Mutating a minibinder against POP5

The target is ribonuclease P/MRP protein subunit POP5 from Hypocreales.

Target sequence: MVRIKERYLLVNIVYPPEATSRASSKVPDLVVHRQPTIERLTPQALLKAIRTEAALLFGDYGAGALEGHLTVKYLSLATSTFILRCSRAHYQILWASLTFMDRVPVKDGRPCIFRVVRRSLI

Starting binder: DSELVRMLGEAAVIFAQTMARIEELILGQDDDTGDERDYQISRLIRIERYMFRLAAMIEEEANQ

Predicted complex (target, then binder):
């Protein structure tokens, strides 16, 4: 019996200090007035955004590579953390896609980076 | 020092310990994905939900 080798990624969502600034807020003010108070990042929306970025970076190859076996195991904006499971063969494509994403993938999402937690060398 | 606040503090410790364990399992580059990763993630989700309920109860108490 042969099993697909899978890899888990622990990802932190990191916001710059000015992401909460009100100084540049004309568009965000309008959105905040109508926006539900709960951030609505769903596992489905996260996966769609990641696959879209993979397609931008790697074309059809990247989109196809992340089409299967990519699962959200944990997602919480309250803890600024999510955990993904992917095939080990496509880990690098997934990591690159996350690296180039620069917003929470929702309507009017906050600027951020997605930092994959890695082993400390010290 | 209400009992709810104490319970939330204890839950936060367990949450942190569970997250640290998940990080260790992920960083071990373990090719055997076994049930242990999924068990700890499921445990994390339950602890977080419990913490949200405690926080809501504390907030409700403060508003009375």
């Amino acid at each position: 019996m042969v099993r697909i080798k899978e890899r888990y990624l622990l990802v932190n969502i990191v916001y710059p200090p000015e992401a909460t600034s009100r100084a540049s807020s004309k568009v965000p003010d309008l959105v905040v007035h109508r926006q539900p108070t709960i951030e609505r990042l769903t596992p489905q929306a996260l996966l769609k955004a990641i696959r879209t970025e993979a397609a931008l970076l790697f074309g059809d190859y990247g989109a196809g590579a992340l089409e299967g076996h990519l699962t959200v195991k944990y997602l919480s904006l309250a803890t600024s953390t999510f955990i993904l499971r992917c095939s080990r063969a496509h880990y690098q494509i997934l990591w690159a896609s996350l690296t180039f994403m620069d917003r929470v993938p929702v309507k009017d999402g906050r600027p951020c980076i997605f930092r994959v937690v890695r082993r400390s060398l010290i | 020092d209400s009992e709810l606040v104490r319970m939330l503090g204890e839950a936060a410790v367990i949450f942190a310990q569970t997250m640290a364990r998940i990080e260790e399992l992920i960083l071990g580059q373990d090719d055997d994905t076994g049930d242990e990763r999924d068990y700890q993630i499921s445990r994390l989700i339950r602890i977080e939900r419990y913490m949200f309920r405690l926080a809501a109860m504390i907030e409700e108490e403060a508003n009375q």

All structures here are predictions, and every binding outcome is computed from them rather than measured.

The first variant is I45→M, in the binder's second helix, where the isoleucine rests against target Y74. Computed binding goes down. Methionine still reaches Y74, so the contacts alone don't explain the drop, though a flexible chain may fit the ring less snugly than a branched one. The starting design remains the incumbent, meaning the best so far.

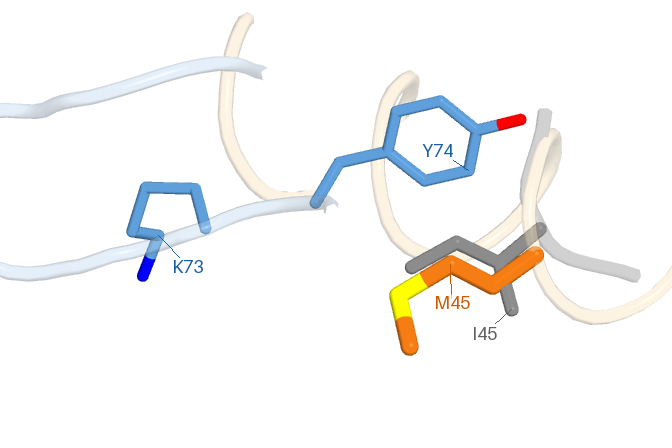
I45→M beside target K73 and Y74, with the old side chain gray, the new one orange and target residues blue. In every panel, a dashed line is a polar contact in that particular model; the discussion ignores those that don't recur across predictions.

Next comes L27→D/I41→W/E48→I. Binder L27 lies against target V117, R118 and R119, I41 sits on target Y8, K73 and I83, and E48 hydrogen-bonds to target Y74 and S76. The predicted effect is strongly negative, and no reliable binding pose emerges. A new charge at a packing site, an oversized ring and lost hydrogen bonds are all plausible causes.

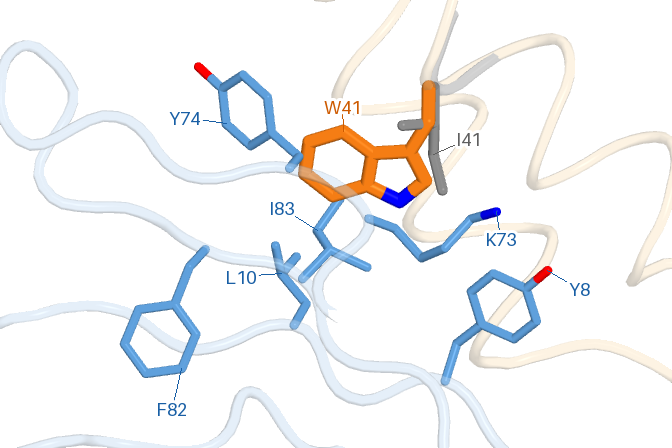
I41→W overlaid on the incumbent's pose, near target Y8, L10, K73, Y74 and I83.

E23→Q/I26→W/E48→Q alters binder E23, which touches target L10 and V117, and I26, which touches target Y8 and L10, along with the hydrogen-bonding E48. This is a far poorer predicted binder, and its placement is uncertain. Tryptophan may crowd the site, or the uncharged glutamines may be inadequate substitutes, but the effects can't be separated.

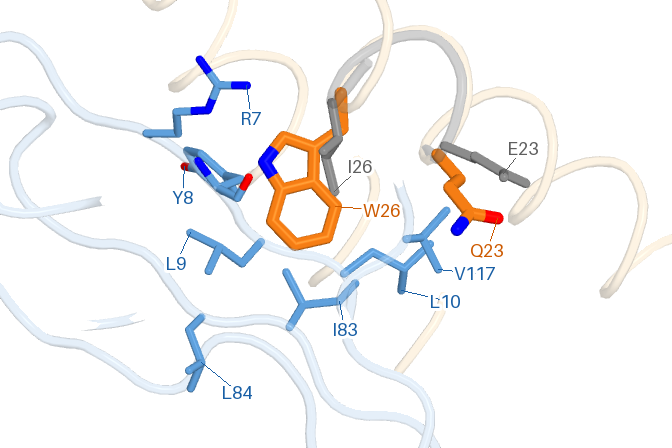
I26→W and E23→Q overlaid on the incumbent's pose, near target Y8, L10, I83 and V117.

I45→L returns to the isoleucine on target Y74. It is predicted to diminish binding sharply, although leucine keeps that contact. Leucine and methionine are both hydrophobic and close to isoleucine in size, so my inference is that shape matters here: neither branches at the beta carbon as isoleucine does.

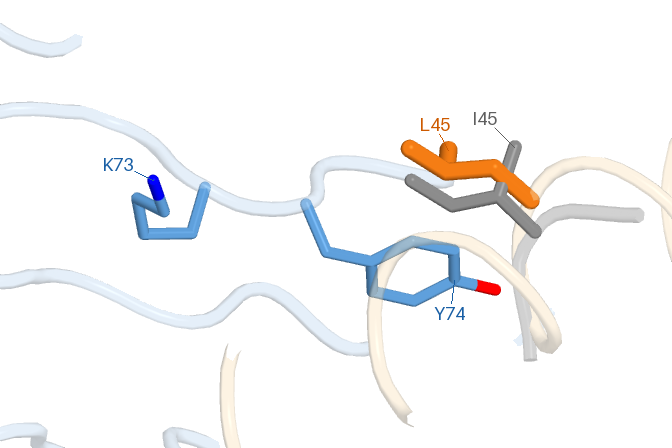
I45→L next to target K73 and Y74.

I41→V takes one carbon off the second-helix residue that spans target Y8, K73 and I83. The mutation is predicted to be harmful. Valine retains only K73, while binder M19 picks up target L10 and binder I22 picks up target I83. Those gains apparently fail to make up for the shorter reach into this largely nonpolar patch.

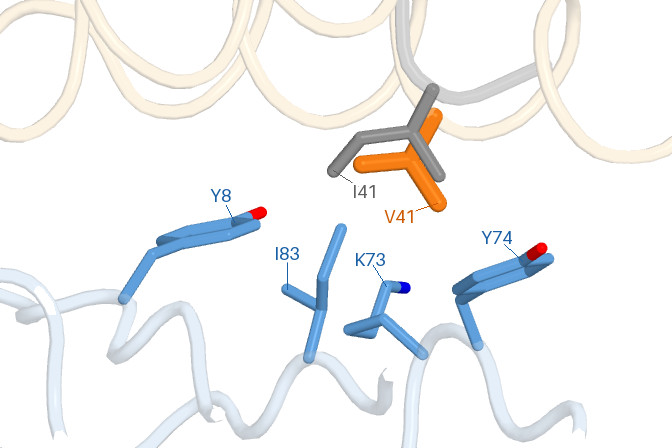
I41→V among target Y8, K73, Y74 and I83.

In D1→S/E23→R/I47→T, only E23 starts out with steady target contacts, lying on L10 and V117 from the binder's first helix. Computed binding goes up. R23 touches the same residues, and S1 and T47 stay off the interface. Arginine's long hydrocarbon stem might suit that nonpolar surface, but the contacts offer no clear explanation and no mutation is tested alone. All three carry forward in the new incumbent.

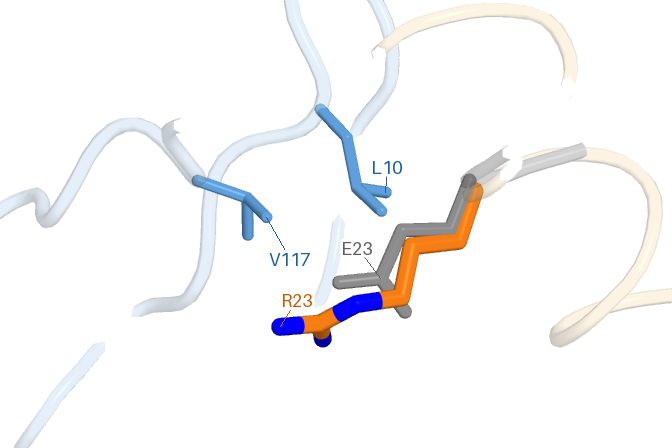
E23→R beside target L10 and V117.

V13→I enlarges a first-helix residue that has no lasting contact with the target. Predicted binding is essentially unchanged. The isoleucine makes no contact either, so its extra carbon presumably has nothing to add, and the incumbent keeps valine.

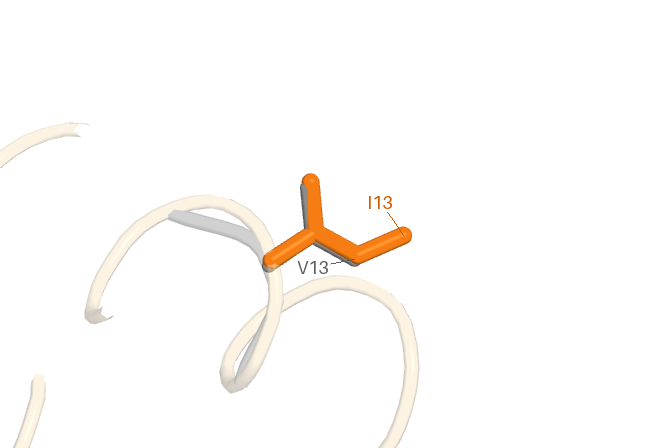
V13→I with the old binder overlaid on the new pose and no target residue close enough to draw.

L27→A/Q29→E/F52→I changes both helices and the loop between them. Binder L27 covers target V117, R118 and R119 and has a backbone hydrogen bond to R119, Q29 grazes target R7, and F52 leans on target A78. The predicted effect is negative. A27 keeps only its packing on R119, and E29 and I52 hold no steady contact. Binder D30 gains salt bridges to target R7 and R88, and M19 reaches target L10, but the lost packing seems to outweigh them.

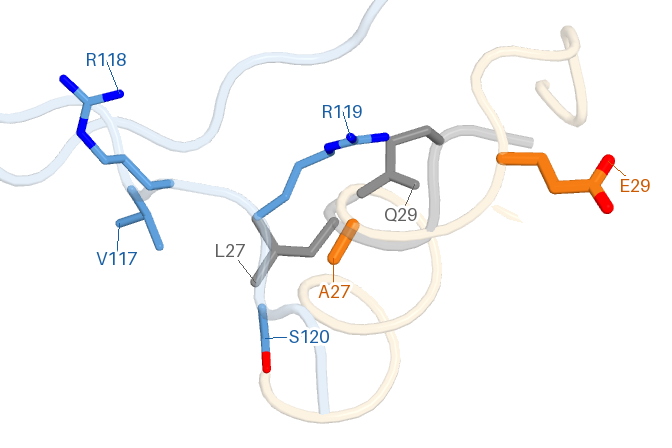
L27→A and Q29→E, with target V117, R118, R119 and S120.

I26→K/E48→D/F52→I involves the binder's contacts with target Y8 and L10 (from I26), Y74 and S76 (from E48), and A78 (from F52). Computed binding falls steeply, leaving no trustworthy pose. Lysine would bring a charge onto a hydrophobic patch, which is a reasonable suspect, though the two shorter side chains may contribute as well.

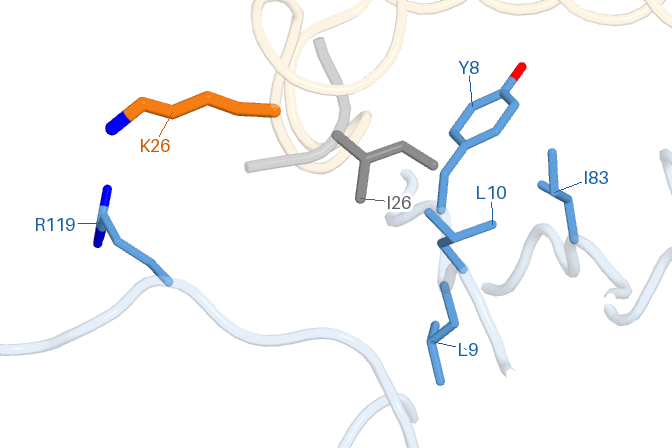
I26→K overlaid on the incumbent's pose, near target Y8, L9, L10, I83 and R119.

R53→E reverses a charge on the second helix, at a position without steady target contact. It is predicted to be harmless, with no real gain. The glutamate also stays clear of the target, and although binder L27 loses its packing on target R119, that appears to cost little. The mutation is not kept.

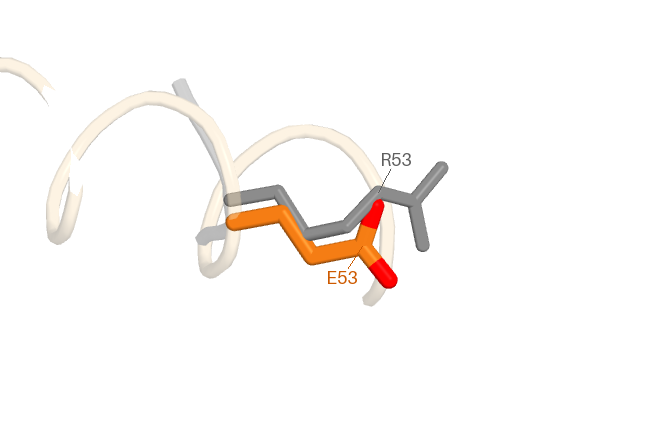
R53→E, with no target residue near enough to be shown.

With E3→M, a glutamate near the binder's N-terminus, off the interface, becomes hydrophobic. Computed binding stays about level and the incumbent stands. Methionine finds no target partner, which is probably why the change in chemistry hardly registers.

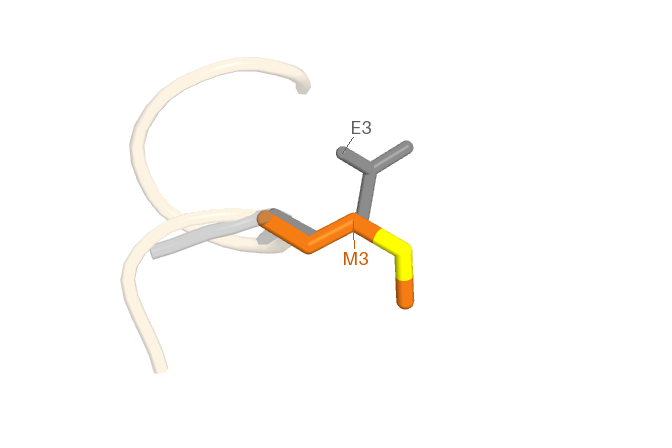
E3→M with the old binder overlaid on the new pose and no target residue within drawing range.

The next variant is I22→A/L44→A/F52→H. Binder I22 brushes target I83, L44 rests on target Y74, and F52 meets target A78. The result is a poorer predicted binder. Both alanines lose contact, and histidine only skims A78. Binder I26 gains target I83, but R23 lets go of target V117 and D38 loses its salt bridge to target K73. Removing this much hydrophobic surface likely loosens the fit beyond the mutated sites.

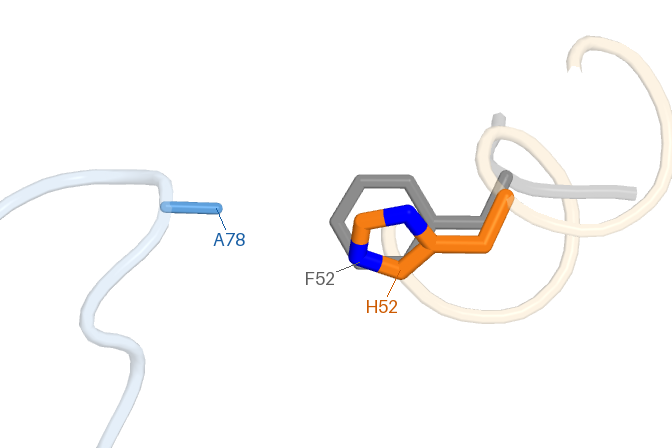
F52→H beside target A78.

L27→N/I41→T/E48→L puts polar groups where binder L27 packs on target V117 through R119 and I41 on target Y8, K73 and I83. It also replaces the carboxylate that bonds to target Y74 and S76. The combination is predicted to be very harmful, and the complex can't be modelled with confidence. Each swap plausibly mismatches its site, so none can be singled out.

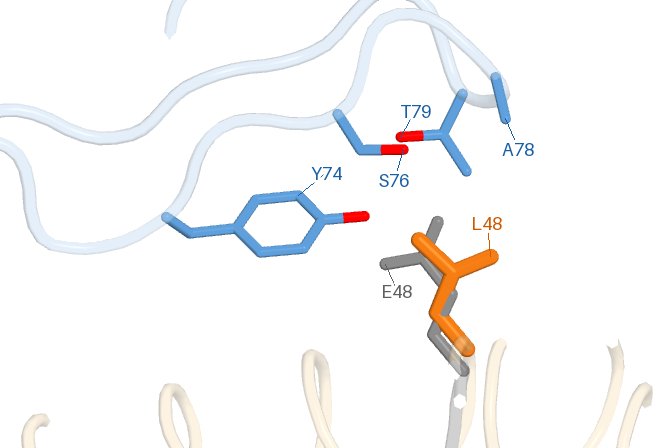
E48→L overlaid on the incumbent's pose, near target Y74, S76, A78 and T79.

D38→F replaces a second-helix aspartate that hydrogen-bonds to target Y8 and forms a salt bridge with target K73. Computed binding goes down a long way, with no dependable pose to inspect. Phenylalanine can make neither interaction and needs much more room. Since it is the only mutation, this is good evidence that the site favors a small acidic residue over a bulky nonpolar one.

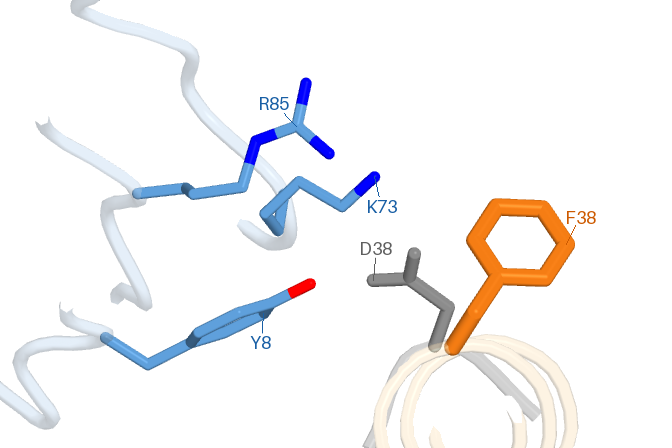
D38→F overlaid on the incumbent's pose, near target Y8, K73 and R85.

D31→E lengthens the binder's loop aspartate, which pairs with target R7 and R88. The predicted effect is neutral. Glutamate keeps the R88 salt bridge, gives up R7 and lies against target K5. These long, flexible basic side chains can probably accommodate either acid. The incumbent retains aspartate.

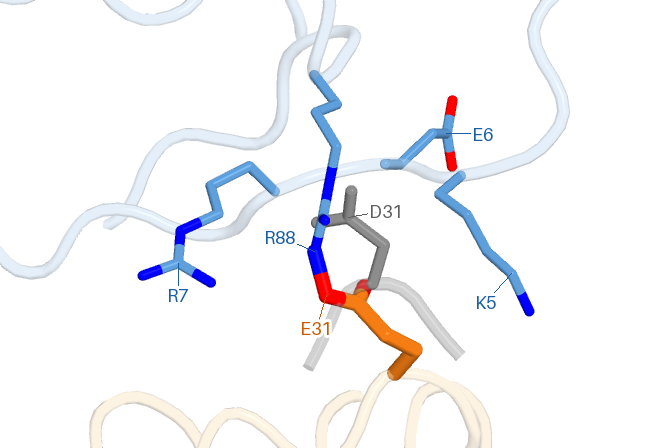
D31→E with target K5, E6, R7 and R88.

E48→D shortens the binder residue that packs against target Y74 and hydrogen-bonds to both it and S76. This is predicted to diminish binding. Aspartate preserves those interactions, but binder I26 loses target L10 and F52 loses target A78, while M19 gains target L10 and T81 and I22 gains target I83. The binder may have to shift for the shorter acid to reach, at the expense of packing elsewhere.

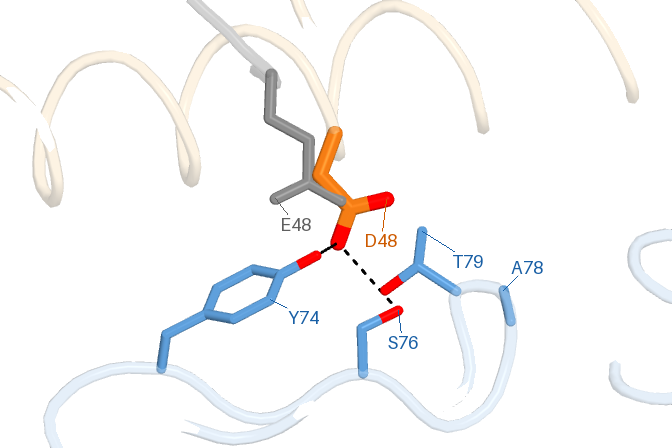
E48→D near target Y74, S76, A78 and T79.

R37→I changes a second-helix arginine that lies against target Y8. It is predicted to boost binding. Isoleucine stays on Y8, binder G34 gains a backbone hydrogen bond to that tyrosine, and D38 now packs on it too and adds a salt bridge to target R85. A compact hydrophobe may let the helix settle closer, and removing a positive charge may help on this basic surface. This variant becomes the incumbent.

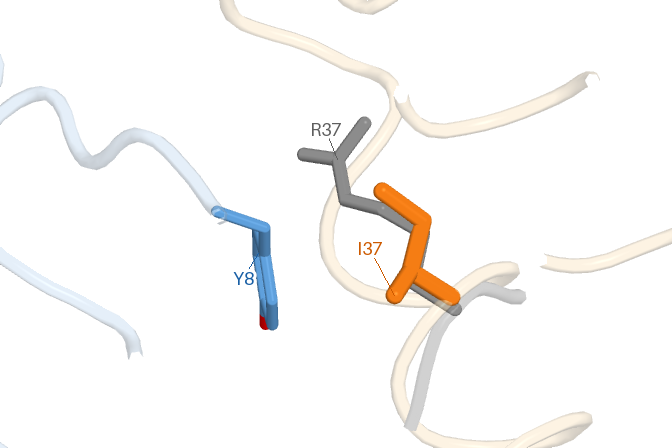
R37→I against target Y8.

I22→V/D31→Q/L44→Y alters binder I22, in light contact with target I83, and L44, on target Y74. It also neutralizes D31, which touches target K5 and pairs with target R7 and R88. The predicted effect is heavily negative. V22 still brushes I83 and Y44 stays on Y74, but Q31 has no salt bridges and only grazes K5 and R88, while binder F52 leaves target A78. The missing charge is a likely factor, given that glutamate is tolerated there, although the bulkier tyrosine could also disturb the fit.

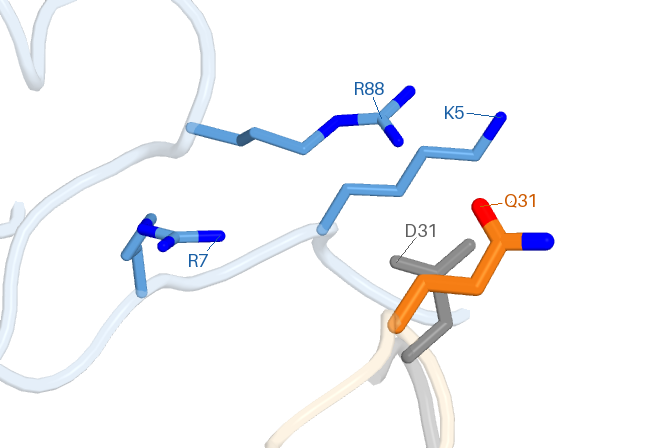
D31→Q with target K5, R7 and R88.

The best design overall carries D1→S/E23→R/R37→I/I47→T and is a far better predicted binder than the start, with a confidently modelled interface.

Final binder: SSELVRMLGEAAVIFAQTMARIRELILGQDDDTGDEIDYQISRLIRTERYMFRLAAMIEEEANQ

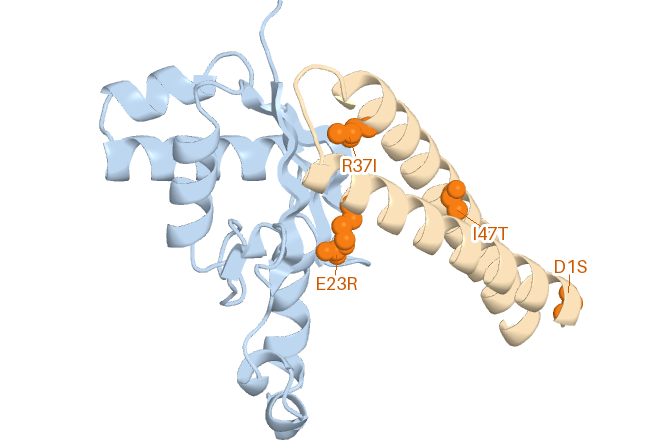
The final complex, with the target pale blue, the binder pale orange and side chains that differ from the start as orange spheres.

The predictions favor well-fitted hydrophobic side chains across the target's strands. Binder I26, I37 and I41 gather around target Y8, with I26 also reaching L10 and I41 reaching K73 and I83. Binder L44 and I45 cover target Y74. Single mutations support isoleucine over arginine at 37, over valine at 41, and over leucine or methionine at 45. Toward the edges, binder L27 lies on target V117 through R119, R23 on L10 and V117, F15 on T79 and F52 on A78. The case for R23, I26, L27, L44 and F52 rests on combined mutations, and F15 is untested.

The predictions also favor acids at specific spots: aspartate at binder 38 for target Y8, K73 and R85, full-length glutamate at 48 for target Y74 and S76, and either acid at 31 for the basic patch around target R88. Avoid removing these carboxylates or trimming the packing residues, and be wary of putting large rings or polar groups at 26 and 41, or polar groups at 27. The substitutions tried away from the interface, at binder 3, 13 and 53, leave predicted binding about where it is.